User: The target is the SMI1-KNR4 cell-wall protein from Agreia pratensis.

Target sequence: MTYSDLAALLRGLPDAEFGSGASEDDISQAEGLIGPLVGEYRSFLEEFGWANIRHLEIFGLGDGTTTANDLVKTTLFERSYGRIPHLVPVENIGTGDLCCVRQVPGTLYDSPVILSPLDSGEADYIEDREGFAHWLIERVKNII

Starting antibody Fv, with heavy (HC) and light (LC) chains each numbered sequentially: VH: EVKLEESGGGLVQPGGSMKLSCAASGFDFDLLLIDWVRQSPEKGLEWVAEIIVGPNSVAIHYAESVKGRFTVSRDDSKSSVYLQMNSLRAEDTGIYYCSGLFFQYWGQGTLVTVSA VL: QVVLTQSPGIMSASPGEKVTITCSASSSIYLLYWFQQKPGTSPKLWIYSTSKLASGVPARFRGSGSGTSYSLTISRMEAEDAATYYCQQFSYNPYTFGGGTKLEIK

Co-folded model of the target and the binder:
Amino acid sequence: MTYSDLAALLRGLPDAEFGSGASEDDISQAEGLIGPLVGEYRSFLEEFGWANIRHLEIFGLGDGTTTANDLVKTTLFERSYGRIPHLVPVENIGTGDLCCVRQVPGTLYDSPVILSPLDSGEADYIEDREGFAHWLIERVKNII
Amino acid sequence: EVKLEESGGGLVQPGGSMKLSCAASGFDFDLLLIDWVRQSPEKGLEWVAEIIVGPNSVAIHYAESVKGRFTVSRDDSKSSVYLQMNSLRAEDTGIYYCSGLFFQYWGQGTLVTVSA
Amino acid sequence: QVVLTQSPGIMSASPGEKVTITCSASSSIYLLYWFQQKPGTSPKLWIYSTSKLASGVPARFRGSGSGTSYSLTISRMEAEDAATYYCQQFSYNPYTFGGGTKLEIK
């Protein structure tokens, strides 16, 4: 599954809400605060900004964000409590567990998704090596 | 350990200016996240401003009540954050705290009194 | 902006009593904090993310709530718990605080 497959899926959802996309300046400012934003997740930020799809809330940048779904604030919040030091959270799954992306591309796909269980050490992370686009397509299919 | 210490408060007349300091220590590296909060009997606790200093960028935000009158700045060589307060009003009177890492740490506060 | 209303404003409790103080939000929020403040001192983070106890907070404290209705509960009042408690929302800019609940020991 590719980023183009994800983008087509998201654009076809009648009840989804998206931002208007993050500008290069928005992304550069965020990178200066929290580190690199790369790969498929960066493409998502550029095209959509953020997403609300029923109960699924994908964190992001740009107009319409709140502290609760703003990527910079949520990343800094978690890091301030000593959690996810090299990850960027993209969804809270309702139990406090976080779906995150790694800031350095993986060997197979950009932006591999990592599940960080609540109050766990790094050794308990569960990595989805197929990446952000595959992960989000599957998440969306499971709720529509 | 993270430690924060405010200084620079005192008595000032309406329309006057004052600069508060927040000395910060115990942060591991370049990331510095400070919120200024003030407290008065009339208004209770009120958020004033926020500065976030990352490796390659700085973000600063102000409460609407102080925007245009207050300016946050920093001096990395002194590990300090400053709150420059201009055009002071009676309603700016209160104890000013600097608070770090999303309100996990608080300084002791410094009293600002704006009175004729 | 989100207005937080605390109730009661002042209350007293005897040692061993259960204490509940409430914080009501003018619109739905996600991240509610509680701070404890004693006279002559700065606020201390007491409960974060609605229900998580800050470091060093006794297990007799509990935070709960969702949406617009939140509470801080002390299962058995101790003399050292006498303080003013503030709620704060962190979900929306500007960050806002409740007016406080002064808890006194009988």
């Amino acid at each position: 599954m590719t980023y183009s497959d994800l983008a087509a899926l998201l654009r076809g959802l009648p009840d989804a809400e998206f931002g208007s996309g993050a500008s290069e300046d928005d992304i550069s400012q965020a990178e200066g605060l929290i580190g690199p934003l790369v790969g498929e997740y960066r493409s998502f930020l550029e095209e959509f900004g953020w997403a609300n799809i029923r109960h699924l809330e994908i964190f992001g940048l740009g107009d319409g964000t709140t502290t609760a779904n703003d990527l910079v604030k949520t990343t800094l919040f978690e890091r301030s409590y000593g959690r996810i030091p090299h990850l960027v959270p993209v969804e809270n799954i309702g139990t406090g567990d976080l779906c995150c992306v790694r800031q350095v591309p993986g060997t197979l796909y950009d932006s591999p998704v990592i599940l960080s269980p609540l109050d766990s050490g790094e050794a308990d992370y569960i990595e989805d090596r197929e990446g952000f686009a595959h992960w989000l397509i599957e998440r969306v299919k499971n709720i529509i | 350990e993270v430690k924060l210490e405010e200084s620079g408060g005192g008595l000032v007349q309406p329309g006057g200016s004052m600069k508060l300091s927040c000395a910060a220590s115990g942060f591991d590296f370049d990331l510095l996240l400070i919120d200024w909060v003030r407290q008065s009997p009339e208004k209770g606790l009120e958020w004033v401003a926020e500065i976030i200093v990352g490796p390659n960028s700085v973000a600063i935000h102000y409460a609407e009540s102080v925007k245009g009158r207050f300016t946050v700045s920093r001096d990395d060589s002194k590990s300090s954050v400053y709150l420059q307060m201009n055009s002071l009003r009676a309603e700016d009177t209160g104890i000013y705290y600097c608070s770090g890492l999303f309100f996990q740490y608080w300084g002791q506060g410094t009293l600002v009194t704006v009175s004729a | 902006q989100v207005v937080l209303t605390q109730s009661p404003g002042i209350m007293s409790a005897s040692p061993g009593e259960k204490v509940t103080i409430t914080c009501s939000a003018s619109s739905s929020i996600y991240l509610l904090y509680w701070f404890q403040q004693k006279p002559g001192t700065s606020p201390k983070l007491w409960i974060y993310s609605t229900s998580k106890l800050a470091s060093g907070v006794p297990a007799r404290f509990r935070g709960s709530g969702s949406g617009t209705s939140y509470s801080l509960t002390i299962s058995r009042m101790e003399a050292e718990d006498a303080a003013t408690y503030y709620c704060q929302q962190f979900s929306y800019n500007p960050y806002t605080f409740g007016g406080g609940t002064k808890l006194e020991i009988k």

Reply: Every structure and effect here comes from comparing computed models of the interface, not from measurement.

User: How does HC I52F + LC Y92R affect recognition of the target?

Reply: Predicted recognition suffers badly. In the parent, the starting design, HC I52 rests against target L76 and LC Y92 against target T66. The candidate has no reliable modelled position, so crowding by phenylalanine and a poorly placed arginine are only guesses.

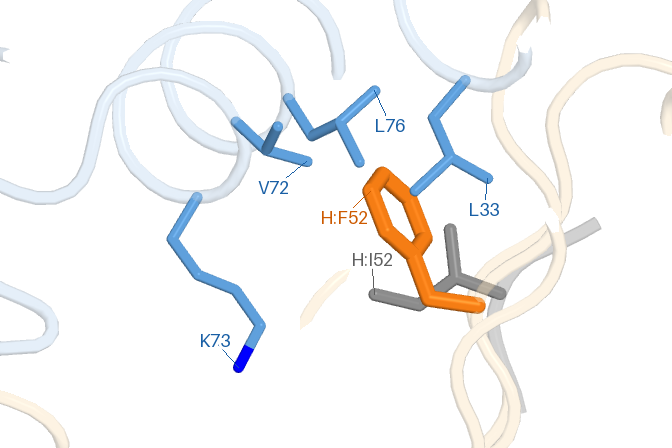
HC I52F overlaid on the parent's pose near target L33, K73 and L76, with the old side chain gray, the new orange and the target blue. Throughout, dashed lines are the polar contacts of just the one model drawn; the text follows the consensus of the predictions, so the two can differ.

User: Which way does binding move with LC F90L + LC S91Q?

Reply: Sharply downward, in the prediction. In the parent's CDR-L3, F90 touches target T67 and F77, while S91 hydrogen-bonds to T67 backbone to backbone. The model cannot place this candidate with confidence, and neither change can be singled out.

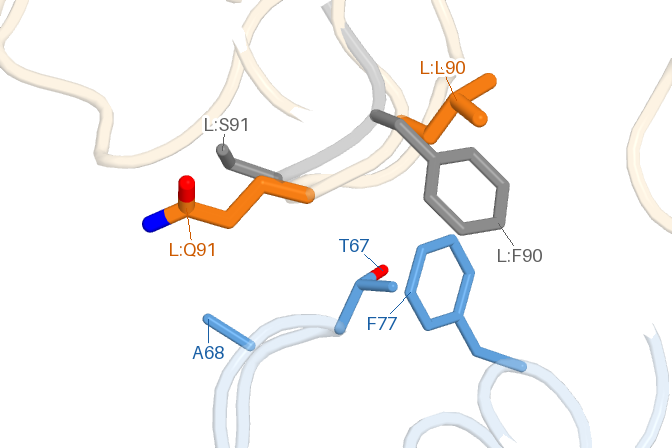
LC F90L + LC S91Q overlaid on the parent's pose beside target T67, A68 and F77.

User: Imagine the parent with LC Y48R + LC S91E. How would affinity compare?

Reply: Predicted affinity is far lower, again without a dependable pose. Framework residue LC Y48 loses the ring that lies against target Y81. Both candidates that enlarge LC S91 fare badly, perhaps for lack of room, though each carries another change.

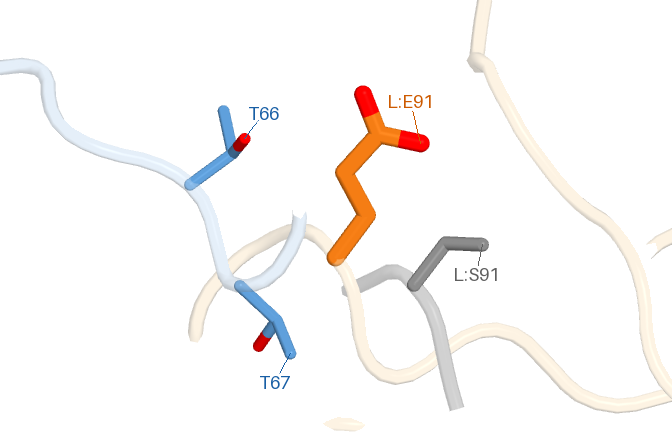
LC S91E near target T66 and T67.

User: What does HC P55N + HC S57G do to recognition?

Reply: It is predicted to suffer greatly. Both original CDR-H2 residues touch target L33, and HC S57 bonds to the backbone of target G32. No trustworthy pose emerges; removing proline and adding glycine may leave the loop too flexible.

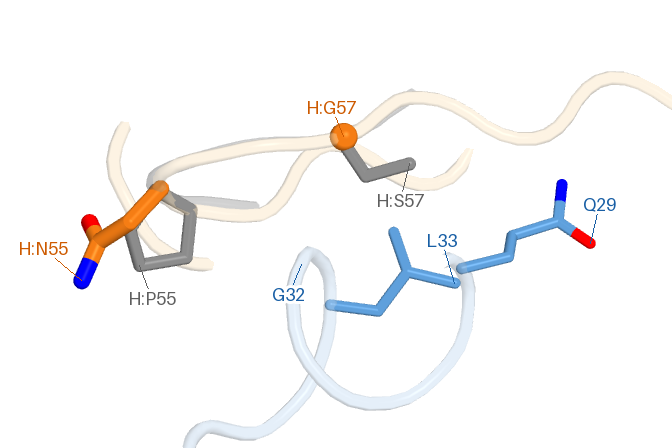
HC P55N + HC S57G beside target Q29, G32 and L33.

User: In which direction does HC F102V take binding?

Reply: Steeply downward, by the model, which finds no convincing placement. This CDR-H3 phenylalanine nestles among K73, L76 and F77 on a target helix, and valine is probably too short to cover that surface. Here a single change accounts for the loss.

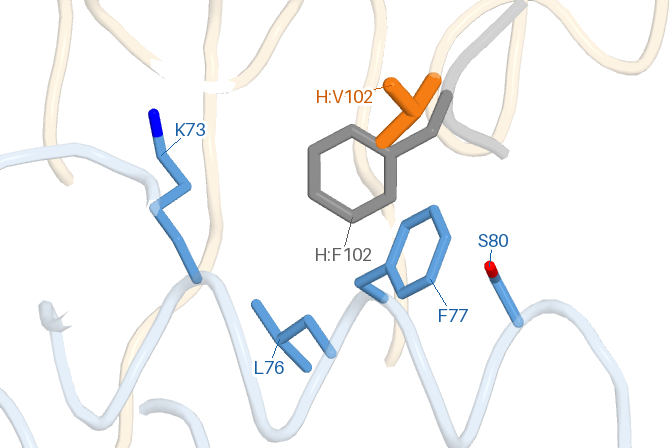
HC F102V overlaid on the parent's pose among target K73, L76, F77 and S80.

User: How would affinity compare with HC N56T + LC K52R?

Reply: Predicted affinity is higher, and this becomes the parent. HC T56 keeps the backbone bond to target G32, though it packs less there. In CDR-L2, K52 sits near the like-charged target R83, whereas R52 touches target L118 and forms a salt bridge with D119. Trading repulsion for attraction plausibly helps, but the changes come together.

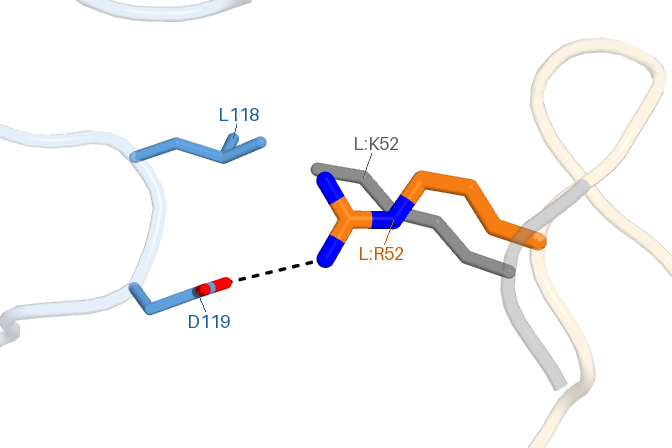
LC K52R beside target L118 and D119.

User: How is recognition affected by HC V58T + LC R52K?

Reply: It suffers heavily in the prediction. HC T58 keeps valine's hydrogen bond with target Q29, but the restored lysine abandons target L118 and D119 and returns near R83. That points toward the reversion, although HC A59 also loses contact with target L33.

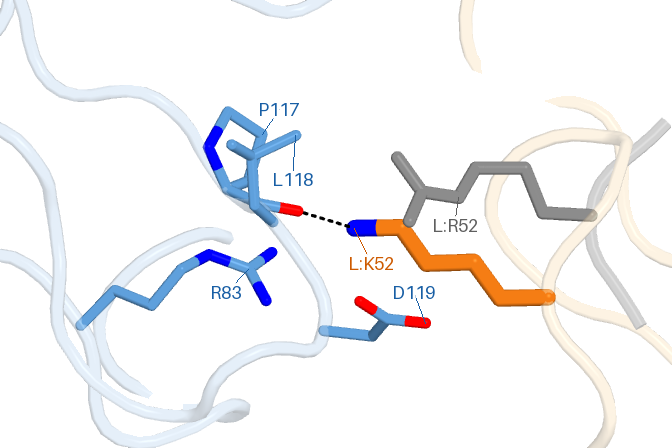
LC R52K with target R83, L118 and D119.

User: Does binding go up or down with HC L101N + LC Y30K?

Reply: Upward, as modelled, so both changes carry forward. LC K30 in CDR-L1 keeps tyrosine's contact with target A68 and adds a salt bridge to E57. HC N101 touches target S80, as leucine does. In CDR-H1, L32 settles onto target L76, R79 and S80 as L31 lets go. These gains seem to outweigh losing the LC R52 salt bridge and LC Y33's contact with target F77.

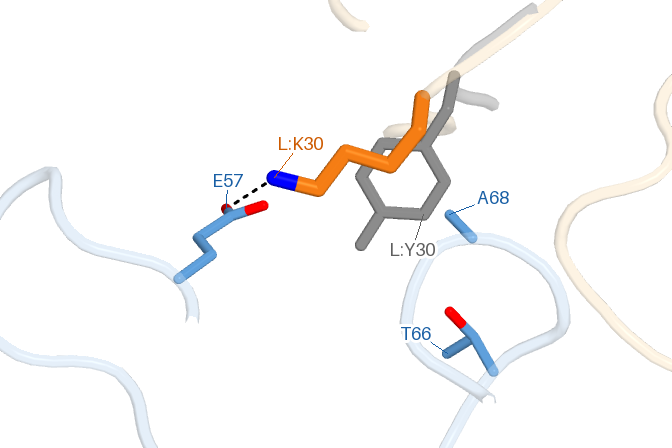
LC Y30K near target E57, T66 and A68.

User: What affinity would you expect from LC Y48H + LC Y95Q?

Reply: Comparable predicted affinity, so the parent stays. LC H48 holds target Y81 but releases F77, and LC Q95 loses tyrosine's hydrogen bond to target K73. Possibly compensating, LC Y33 regains target F77 and LC R52 its salt bridge.

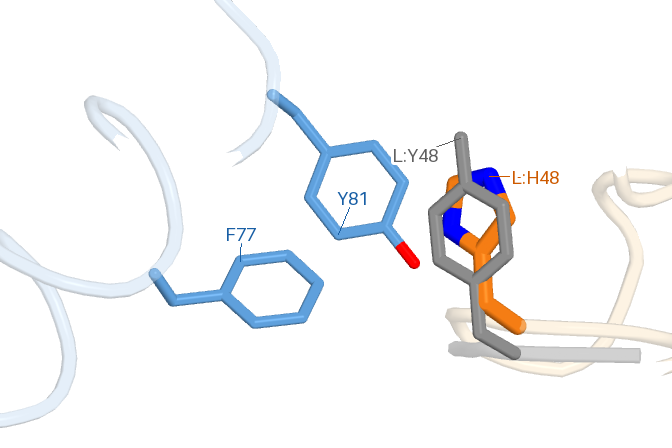
LC Y48H beside target F77 and Y81.

User: How does recognition respond to HC L32V + LC F90M?

Reply: It looks essentially the same in the model, and neither change is kept. The shorter HC V32 no longer reaches target L76, R79 or S80. LC M90 retains a hydrogen bond with target T67 but packs less against it, while LC Y33 regains target F77.

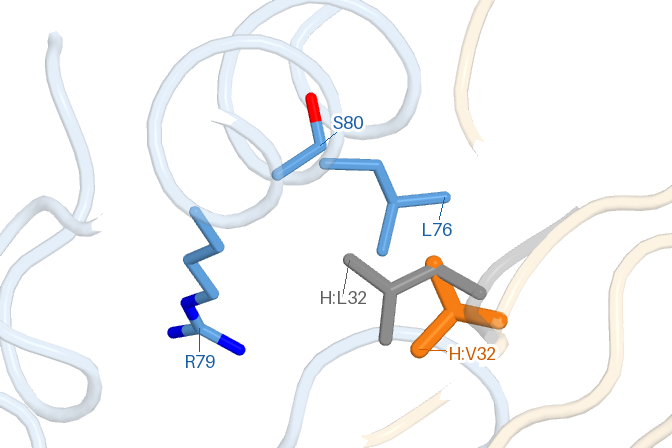
HC L32V facing target L76, R79 and S80.

User: Which way does LC F90M alone move binding?

Reply: Upward, by prediction, giving a new parent. Methionine only grazes target T67 and F77, so its flexibility may help by letting neighbours settle. LC Y33 meets target F77 as LC Y48 leaves it, and LC S91 gains a backbone bond to target A68. This suggests that HC L32V cancels the benefit in the previous candidate.

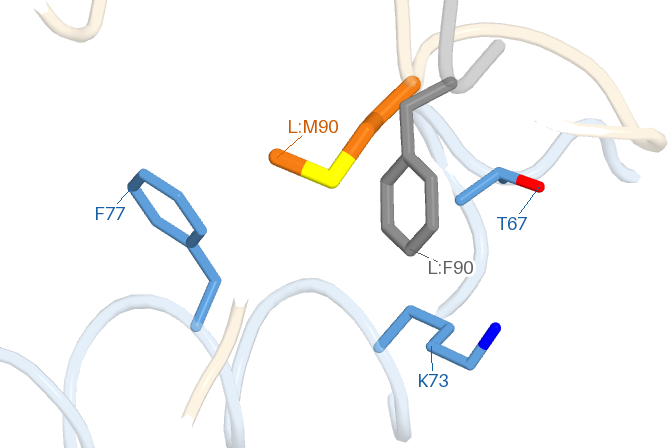
LC F90M near target T67, K73 and F77.

User: How would a version with HC S57A + HC V58T compare in affinity?

Reply: Predicted affinity is roughly unchanged, so the parent stands. HC A57 loses serine's hydrogen bond to target Q29, keeps the G32 backbone bond and touches L33. HC T58 bonds with Q29, which valine now only brushes. Tolerance of threonine here further implicates LC R52K in the earlier drop.

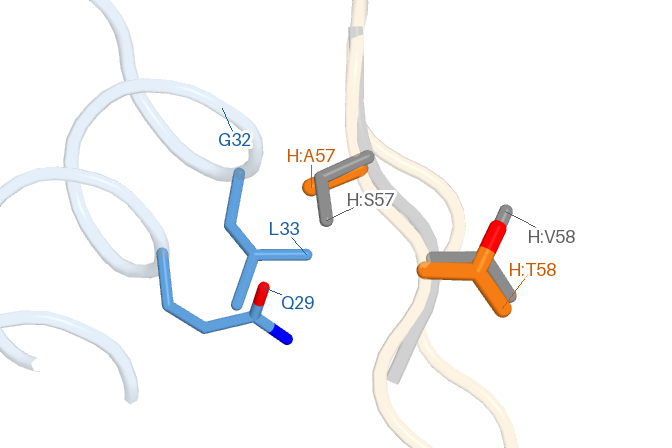
HC S57A + HC V58T beside target Q29, G32 and L33.

User: What happens to recognition with HC F29S + HC S57A?

Reply: Modelled recognition is about the same, and the parent stays. HC position 29 has no lasting target contact either way, and HC A57 behaves as before. HC L32 leaves the target helix, perhaps offset by HC L31 reaching target L76 and LC M90 reaching F77.

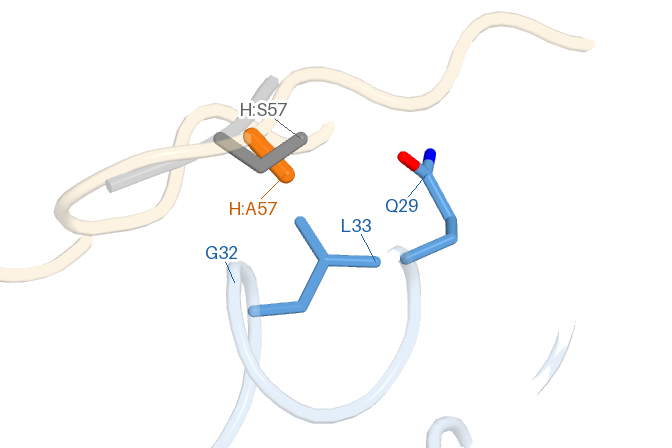
HC S57A near target Q29, G32 and L33.

User: Does HC D28T + HC S57A shift binding either way?

Reply: No shift is predicted, so neither carries forward. HC position 28 makes no persistent target contact with either residue. HC A57 again gives up target Q29 and gains L33, suggesting that serine's hydroxyl is dispensable.

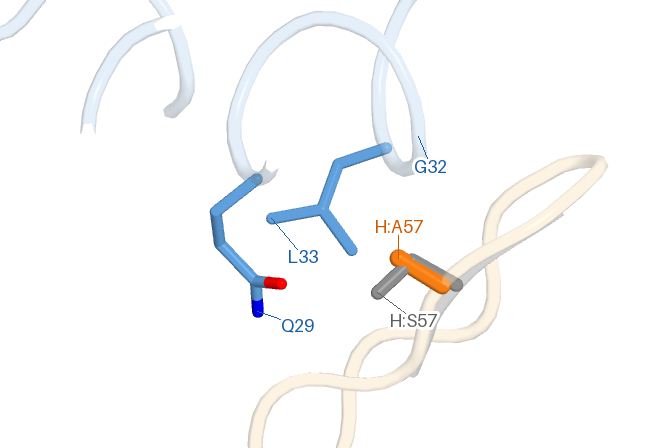
HC S57A with target Q29, G32 and L33.

User: How would affinity compare with just HC L31S?

Reply: It is predicted to be lower. Neither leucine nor serine holds the target steadily here, but neighbouring HC L32 loses target L76, R79 and S80. HC L31 may support the loop or stand in when L32 moves away.

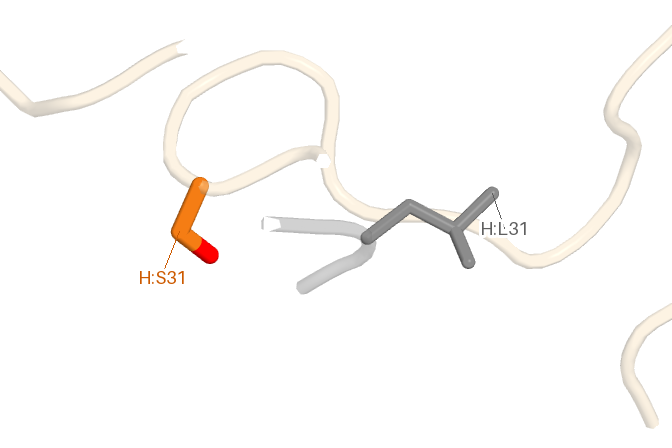
HC L31S, with the parent overlaid on the candidate's pose and no target residue close enough to draw.

User: What is the effect of HC S57I + HC N101Y on recognition?

Reply: Predicted recognition suffers severely. HC I57 keeps the target G32 bond and touches L33, but replaces the Q29 hydrogen bond with packing. HC Y101 still touches target S80. The added bulk may shift the fit: HC L32 loses its contacts and LC R52 approaches target R83, outweighing new contacts such as LC L45 on target Y81.

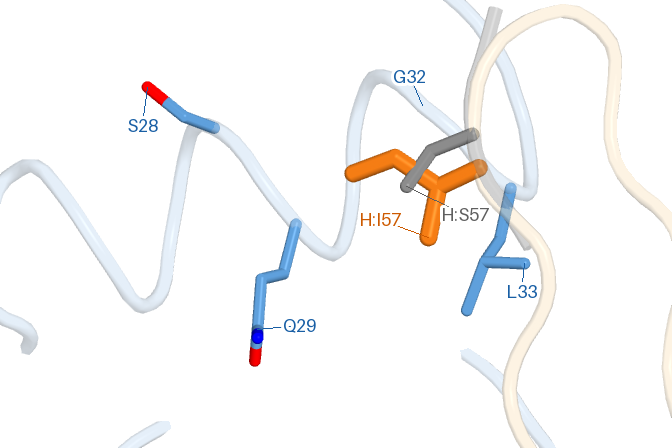
HC S57I beside target Q29, G32 and L33.

User: Which direction does binding take with HC P55F + LC S49W?

Reply: Downward, in the model. HC F55 leaves target L33 for I34 and G35 and bonds to the G32 backbone, while HC S57 loses its Q29 bond. LC W49 presses on target F77, which serine only skims. The new contacts apparently do not repay the disturbance, though either change could be responsible.

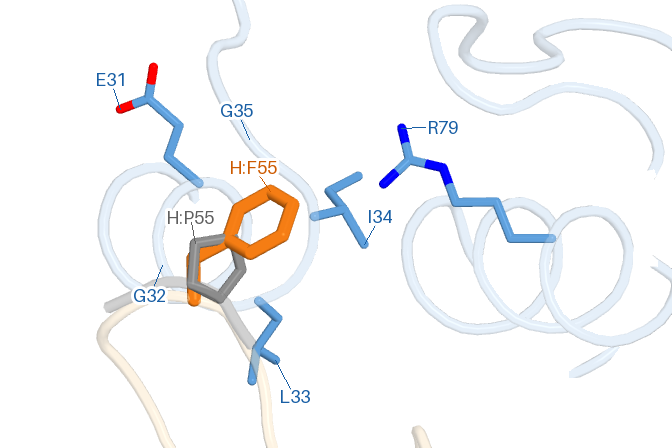
HC P55F near target G32, L33, I34 and G35.

User: Which design comes out best, and what does this target want?

Reply: The best carries HC N56T + HC L101N + LC Y30K + LC K52R + LC F90M. It has a confidently modelled interface and is predicted to bind far better than the start.

Its sequence: VH: EVKLEESGGGLVQPGGSMKLSCAASGFDFDLLLIDWVRQSPEKGLEWVAEIIVGPTSVAIHYAESVKGRFTVSRDDSKSSVYLQMNSLRAEDTGIYYCSGNFFQYWGQGTLVTVSA VL: QVVLTQSPGIMSASPGEKVTITCSASSSIKLLYWFQQKPGTSPKLWIYSTSRLASGVPARFRGSGSGTSYSLTISRMEAEDAATYYCQQMSYNPYTFGGGTKLEIK

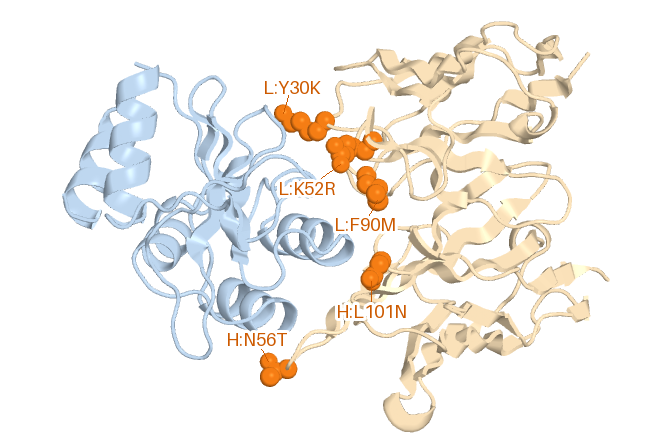
The final complex, with the target pale blue, the binder pale orange and changed side chains as orange spheres.

The predictions favor hydrophobic cover for the target helix from K73 to Y81: an aromatic at HC 102, leucine at HC 32 with HC L31 beside it, and probably HC I52 and a ring at LC 48. At LC 90, methionine does better than phenylalanine.

They also favor complementary charges, with LC K30 facing target E57, LC R52 facing D119 and HC E50 facing K73, although none is tested alone. Backbone bonds hold target G32 through HC 56 and 57, and target T67 and A68 through LC S91. Serine or alanine suits HC 57.

The predictions argue against shrinking HC F102, L31 or L32. Less certainly, since these changes come in pairs, they discourage replacing HC P55, putting glycine or bulk at HC 57, enlarging LC S91, or returning LC 52 to lysine.